Mutating a minibinder against a Chloroflexota metal-dependent hydrolase

Target sequence: MVPSVEDRTRWIERLARFPEELTARVAGLTPAQLDCRVAGDPWTIAQIVHHCADSHMNSFIRLKLVLTEATPPLKAYDQDAWARMADERAAPIDASLTILRGLHARWVTIFRNVADDEWQKTGIHSESGPMSVVDLLAGYADHCDEHLAQIDRIKAAPDFV

Starting minibinder, 77 residues: DDDGPPYPFLQRVRLPNVEDDGDDVDVSVYVLNRSRRVDGELVKEYRLDLDGLPDAVAALLRANADAVFRRFRRAFA

Folding the sequences together gives this model.
């Protein structure tokens, strides 16, 4: 399936804007605010920022595999297990914001240069089955919006410091 | 930022079959994902597209909807 020019332009622009939109959401937050856990969300804002970097690094590699190999296997990962690791709990968020800025610039460059006959190229995700280039674009444009909204909800929570 | 119509994500999942042979079955279903802004707040809704599926398959998917959505979320984590 080839996405319309309108759809891919919209999704690519979401990816392009995400690092600055994430930076704006977390600008000026104190360490206590970054580490605040609110009722109803298992992750802190710091963990969400680190998760975005990890998730998007993984998806960037998936995209390269799908574009360069015939139906490659795509490994599932456990994002909650990763969120419990020391770097997602304790590292400075600037490390992950820096990763995202460079990563998204390259990621967007790949998507802007996908040929019409490449959009249907597909890998096989171990838990959900086929995952195409267009699925990666649409899915991670949504992923960006979802985590920005999650941060907004945490900041608006009654128990947020 | 309206997304237009929901984008359909094909999911192929292996689900327990409770019939006599007991073997798990591979089932395909579209997850329809809609993200909308309502009063400035992002509202994300997704659902299984059960239209046109045989009744037994739709029933199996309804019974396992949480597992299908969990796998979908892990795939696009």

The site on the hydrolase has three parts. A helical face runs from D135 to A149, with small residues at A138 and G139 and an acidic patch of D142, D145 and E146. Beside it, H125 to M131 offers a strand edge, and nearby S55, R62, Y77 and Y140 offer hydrogen bonds. The binder meets these with three strands, a helix and its C-terminal residue, respectively the helical face with all three strands, the strand edge with the first strand and helix, and the polar group with the end of the chain.

Nothing here is measured: every structure and outcome is a prediction. Each step mutates the binder and is compared with the best design so far, which changes only when a step improves on it.

1. F9T+V13R. Binder F9, in the first strand, lies against target D135, A138 and G139, while V13 grazes target E127. The pair is predicted to be strongly deleterious. No reliable pose emerges. Threonine may be too small to cover the flat helical surface under the ring, though V13R could also contribute.

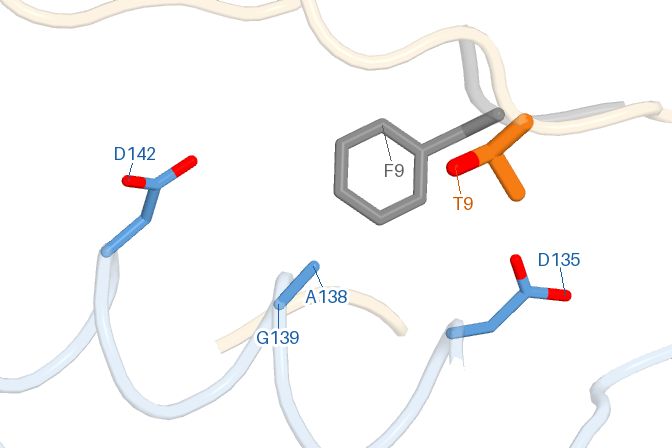
F9T, laid onto the earlier pose, near target D135, A138, G139 and D142, with old side chains gray, new ones orange and target residues blue. Throughout, dashed lines are the polar contacts of just the one model drawn; the text follows the consensus of the predictions, so the two can differ.

2. E41D+L42R. In the binder's third strand, E41 brushes target R153 and L42 rests on target D145 and A149. Predicted binding is greatly impaired, and the complex cannot be modelled with confidence. Arginine might seem suited to an acidic neighborhood, but leucine's compact nonpolar fit against target A149 may matter more.

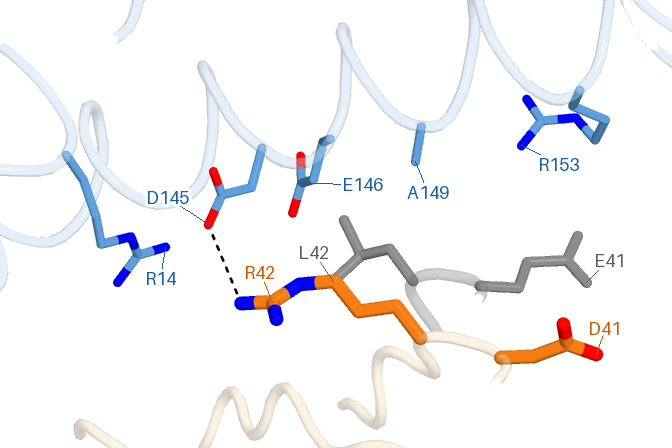
E41D+L42R near target D145, E146, A149 and R153.

3. Q11M+R12Q. Binder Q11 hardly reaches target S128; R12 pairs its backbone with that serine and leans on target P130. These mutations are predicted to improve binding and are carried forward. M11 now packs against target S128, and Q12 preserves both of the arginine's contacts, although binder D3 loses its salt bridge to target R14. Extra nonpolar cover over the strand edge is a plausible explanation.

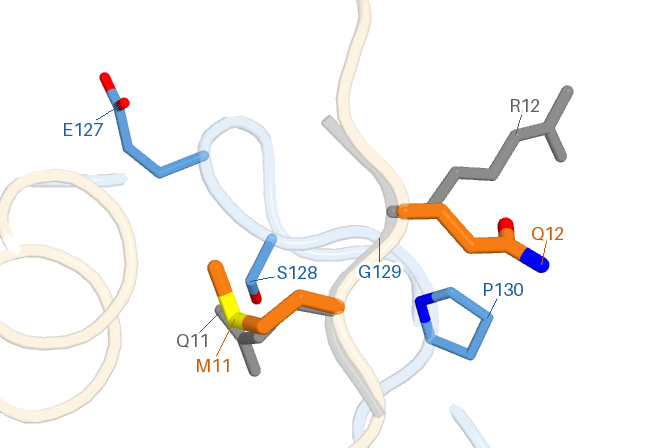
Q11M+R12Q beside target E127, S128, G129 and P130.

4. R70A+R71L. Both sit in the binder's helix, where R70 has no lasting target contact and R71 only skims target E127. The change is predicted to be beneficial and joins the best design so far. L71 settles against target E127 and S128, while A70 stays clear of the target. Leucine probably offers a snugger surface than a flexible arginine, though its effect is not isolated.

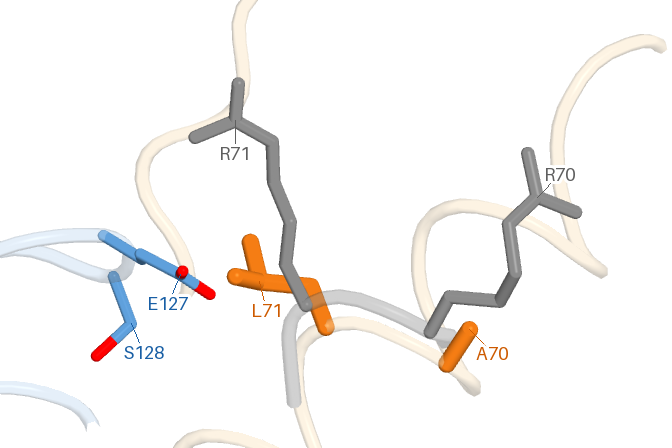
R70A+R71L with target E127 and S128.

5. G4R+A75V. Binder G4, in the N-terminal loop, lightly touches target R10, and A75, in the helix, hydrogen-bonds through its backbone to target R62. The result is predicted to be deleterious. R4 forms salt bridges with target E6 and D7 but approaches the like-charged target R10. V75 presses on target H125 and S128 and loses the bond to R62. Charge repulsion or a branched side chain displacing the helix end could be responsible.

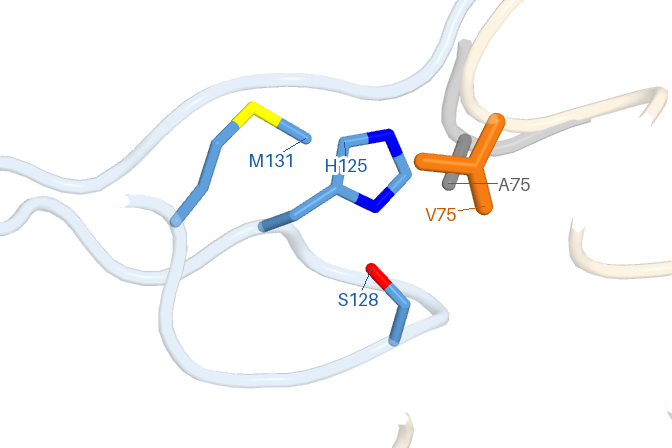
A75V among target H125, S128 and M131.

6. K44Y+A75L. Binder K44, in the third strand, forms salt bridges with target D142 and E146; A75 has its backbone bond to target R62. Together the mutations are predicted to impair binding severely. Y44 lies against both acids but cannot balance their charge. L75 keeps the backbone bond and contacts target H125, S128 and M131, while binder L10 and Q12 slip off target P130. Lost charge pairing and crowding near the strand edge are both plausible causes.

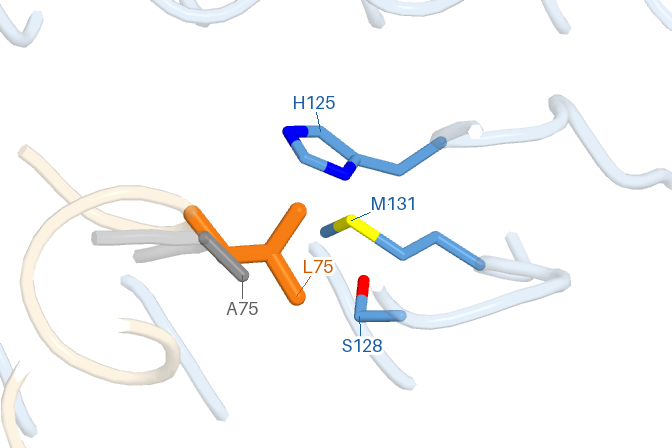
A75L among target H125, S128 and M131.

7. Y7F+P8A+K44E. Binder Y7 spreads over target M1, W11, V134, D135 and A138, and hydrogen-bonds to D135. Binder P8 touches target M1, and K44 pairs with target D142 and E146. The predicted effect is strongly deleterious, leaving no dependable pose. Phenylalanine lacks tyrosine's hydroxyl, and glutamate would bring negative charge to an acidic patch. Repulsion is the likeliest suspect, but the three mutations cannot be separated.

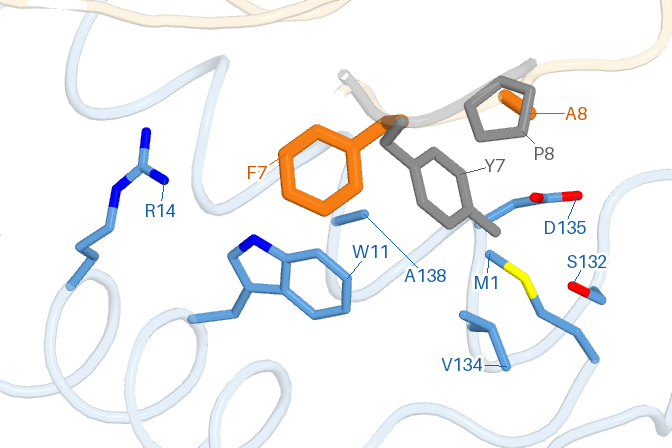
Y7F+P8A, laid onto the earlier pose, near target M1, W11, V134, D135 and A138.

8. P8I+A77Q. Binder P8 rests on target M1. The C-terminal A77 touches target Y77 and Q79, and its backbone hydrogen-bonds to target S55, Y77 and Y140. This combination is predicted to impair binding greatly. Q77 adds a bond to the target Y77 backbone but loses the one to Y140. I8 leaves target M1, and the neighboring binder Y7 and F9 shed some packing. Proline may have been holding the first strand in shape, and glutamine may unsettle the terminus.

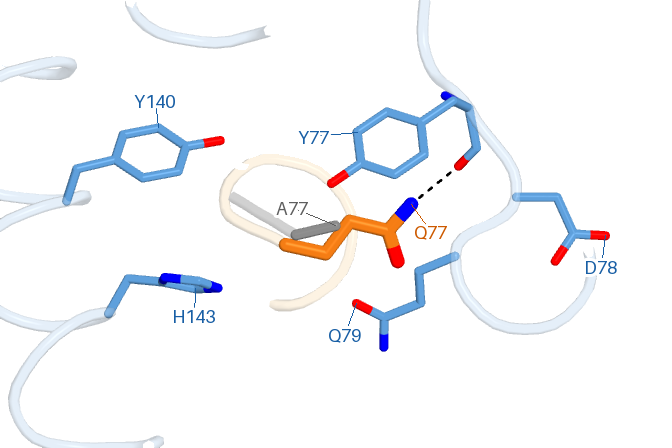
A77Q near target Y77, Q79, Y140 and H143.

9. Q12L+A75S. Binder Q12 pairs with the target S128 backbone and covers target G129 and P130, while A75 bonds to target R62. A large loss of binding is predicted. Both backbone bonds survive, S75 gains a hydrogen bond to target S128, and L12 stays on target P130 but leaves G129. Such modest contact changes do not explain the size of the loss.

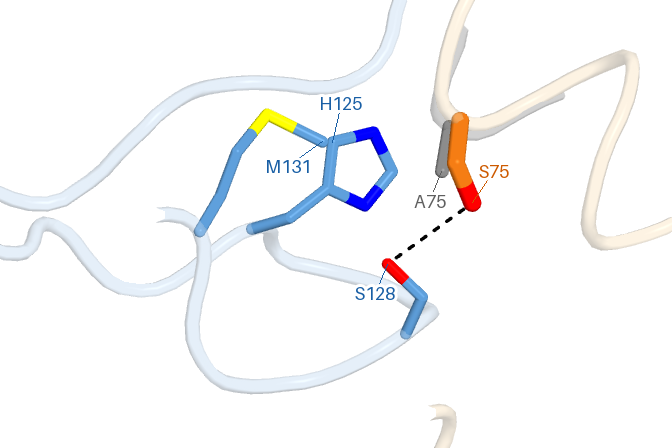
A75S among target H125, S128 and M131.

10. S35H+F76L. Binder S35, in the second strand, just reaches target D142. F76, at the helix end, nestles among target M131, D135, G139 and Y140. The mutations are predicted to impair binding. H35 hydrogen-bonds to target D142 and packs along the acidic patch, but L76 retains only target G139 and Y140. Leucine probably underfills the ring's space, outweighing anything histidine adds.

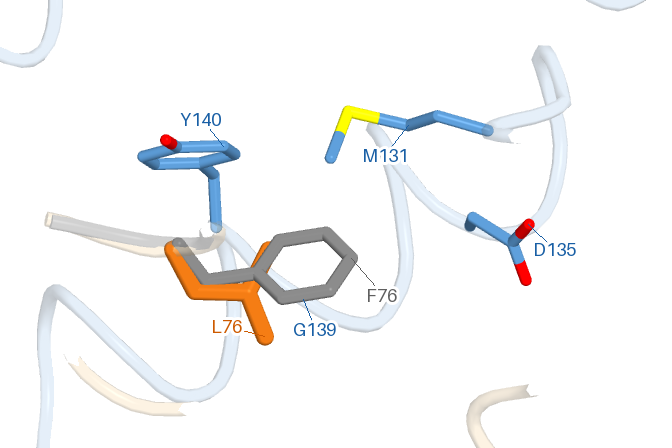
F76L with target M131, D135, G139 and Y140.

11. Y7D+K44E. Binder Y7 covers the target surface around W11, V134 and A138 and bonds to target D135; K44 pairs with target D142 and E146. This step is predicted to be highly deleterious, and no credible complex results. Both mutations would put a carboxylate beside target acids, and aspartate also gives up the ring, so repulsion and lost packing are likely.

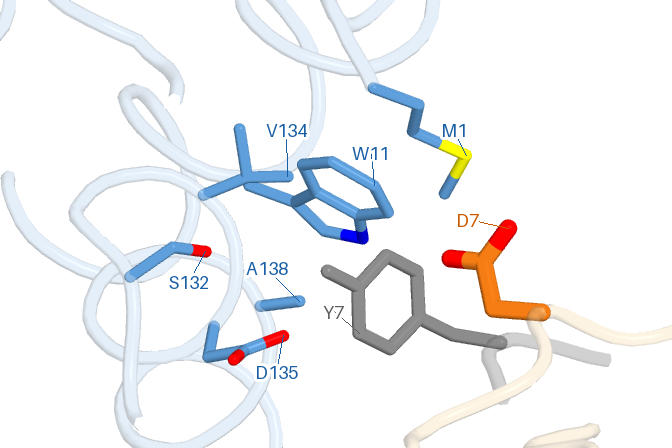
Y7D, laid onto the earlier pose, near target W11, V134, D135 and A138.

12. L10D+S35P+L71I. Binder L10 lies on target P130, S35 grazes target D142, and L71 contacts target E127 and S128. Predicted binding falls sharply, with the pose left uncertain. Aspartate is a poor partner for a nonpolar proline ring, and proline at binder position 35 removes a backbone NH from a strand. Either could be the cause, and L71I cannot be judged apart from them.

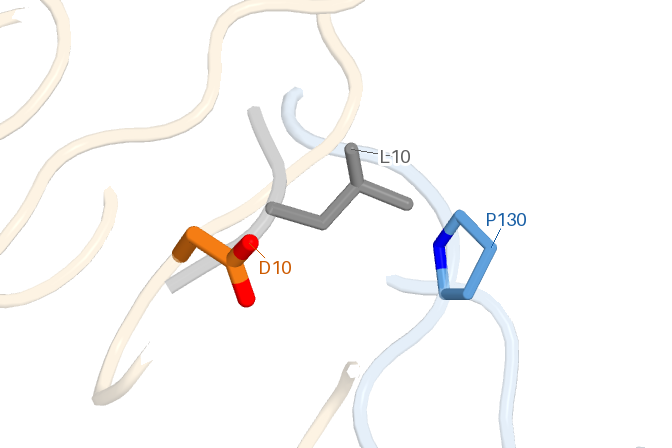
L10D, laid onto the earlier pose, beside target P130.

13. Q12D+R74E. Binder Q12 runs along target S128 to P130, and R74, in the helix, forms a salt bridge with target E127. The two are predicted to be very deleterious. The binder has no well-defined placement. Reversing the charge at position 74 probably turns attraction into repulsion, and aspartate at 12 adds more negative charge nearby.

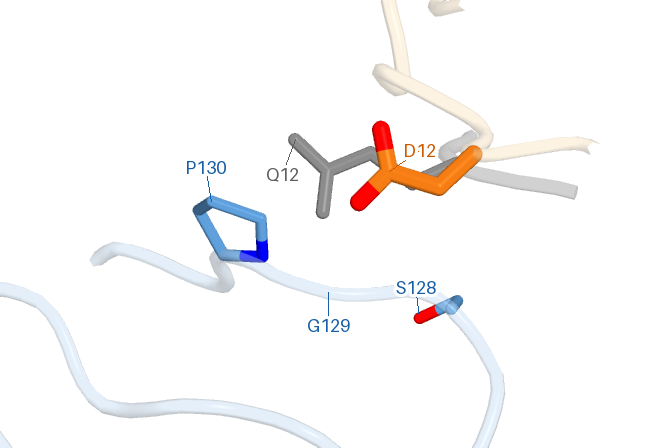
Q12D, laid onto the earlier pose, beside target S128, G129 and P130.

14. F9Y+K44R+A77E. Binder F9 covers target D135, A138 and G139, K44 bridges target D142 and E146, and A77 bonds to target S55, Y77 and Y140. The trio is predicted to impair binding greatly. Y9 bonds to the target G139 backbone but leaves A138. R44 keeps its salt bridge to target D142, loses E146 and nears the positive target R14. E77 bonds to target H51, H143 and H147 while losing Y140. The new polar contacts apparently fail to repay the disrupted ones, perhaps because burying polar groups is costly.

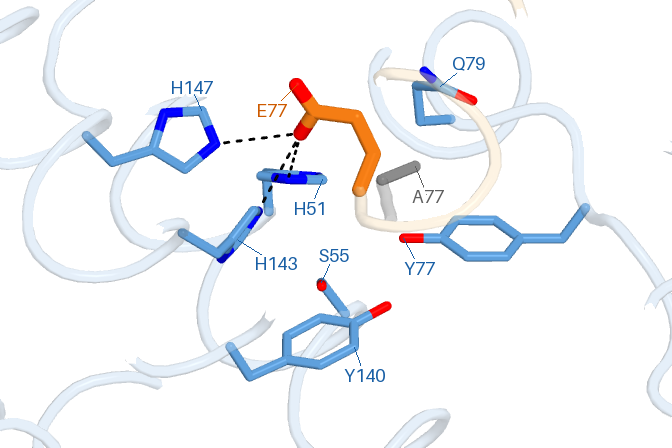
A77E near target H51, Y140, H143 and H147.

15. F9L+R74E. Binder F9 sits over target D135, A138 and G139, and R74 pairs with target E127. The prediction is again strongly deleterious, without a trustworthy pose. Leucine stays nonpolar but lacks the flat ring, and glutamate would face another acid. The outcome resembles step 13, making the shared R74E a suspect, though it is never tested alone.

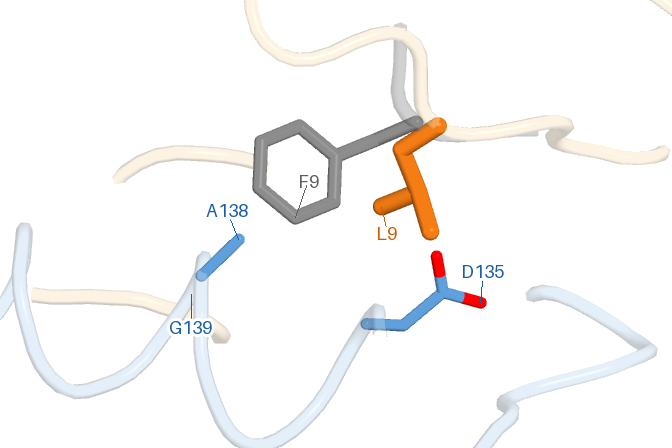
F9L, laid onto the earlier pose, near target D135, A138 and G139.

16. D24P+N33H+S35N. Binder D24 lies in a loop with no persistent target contact. In the second strand, N33 hydrogen-bonds to target D142 and S35 brushes it. This set is predicted to be beneficial and is kept. H33 gives up the hydrogen bond, but N35 bonds to the target D142 backbone and packs against D142 and E146. Binder F9 shifts from target A138 and G139 toward S128 and M131, and binder L71 leaves target E127. Asparagine's longer reach may help, as may a loop stiffened by proline.

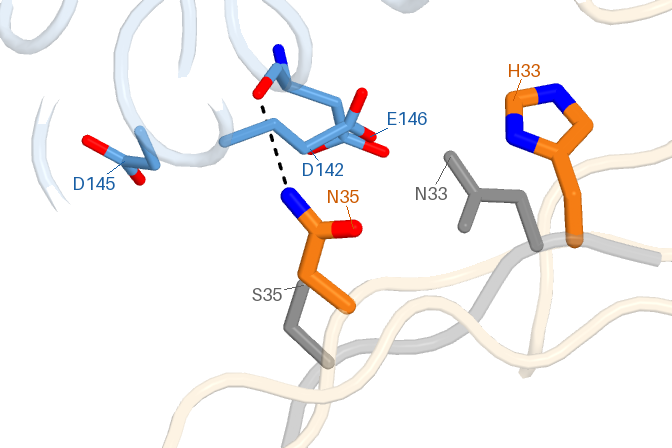
N33H+S35N facing target D142, D145 and E146.

17. N35T+A77V. Binder N35 holds the target D142 backbone and touches target E146, while A77 bonds to target S55, Y77 and Y140. The pair is predicted to impair binding. T35 bonds to target D142 through its own backbone and packs on target D145 instead of D142 and E146. V77 keeps alanine's contacts, but binder L10 loses target P130 and binder L42 loses target E146. A poorer fit on the acidic patch is possible, though valine's bulk may contribute.

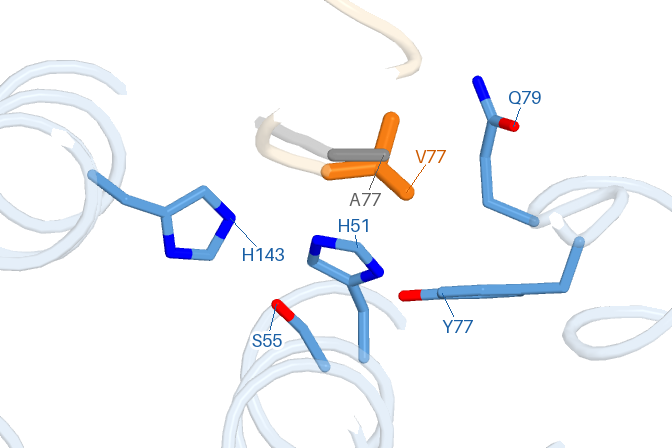
A77V near target H51, S55, Y77, Q79 and H143.

The best design overall comes from step 16 and carries Q11M+R12Q+D24P+N33H+S35N+R70A+R71L. Its interface is modelled with confidence, and it is predicted to bind far better than the start.

Final sequence: DDDGPPYPFLMQVRLPNVEDDGDPVDVSVYVLHRNRRVDGELVKEYRLDLDGLPDAVAALLRANADAVFALFRRAFA

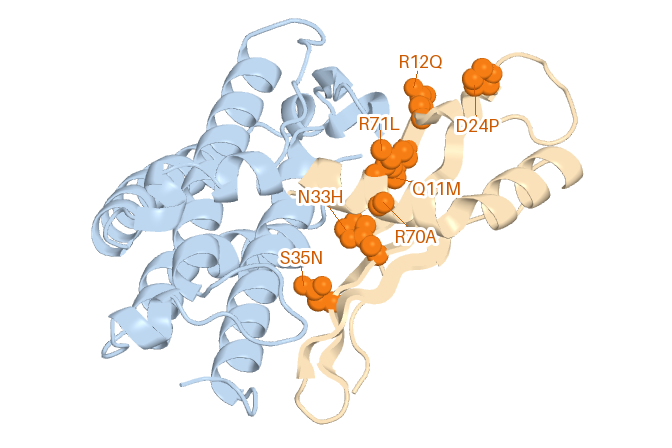
The final complex, with the target pale blue, the binder pale orange and the mutated side chains as orange spheres.

What this target wants must be inferred from mutations made in groups. The predictions favor aromatic rings at binder positions 7, 9 and 76, around target D135, with tyrosine at 7 to hydrogen-bond to it. Along the target's S128 to P130 edge, they favor nonpolar L10 and M11, with L71 nearby and Q12 maintaining the backbone pairing. The acidic patch suits K44 for charge pairing, N35 for hydrogen bonding and L42 for packing, while target E127 suits binder R74. Alanine is favored at binder positions 75 and 77, where the backbone makes the hydrogen bonds.

The predictions disfavor acidic side chains facing the target's acids or its P130, smaller replacements for the rings, and larger residues at 75 or 77, even when these add contacts.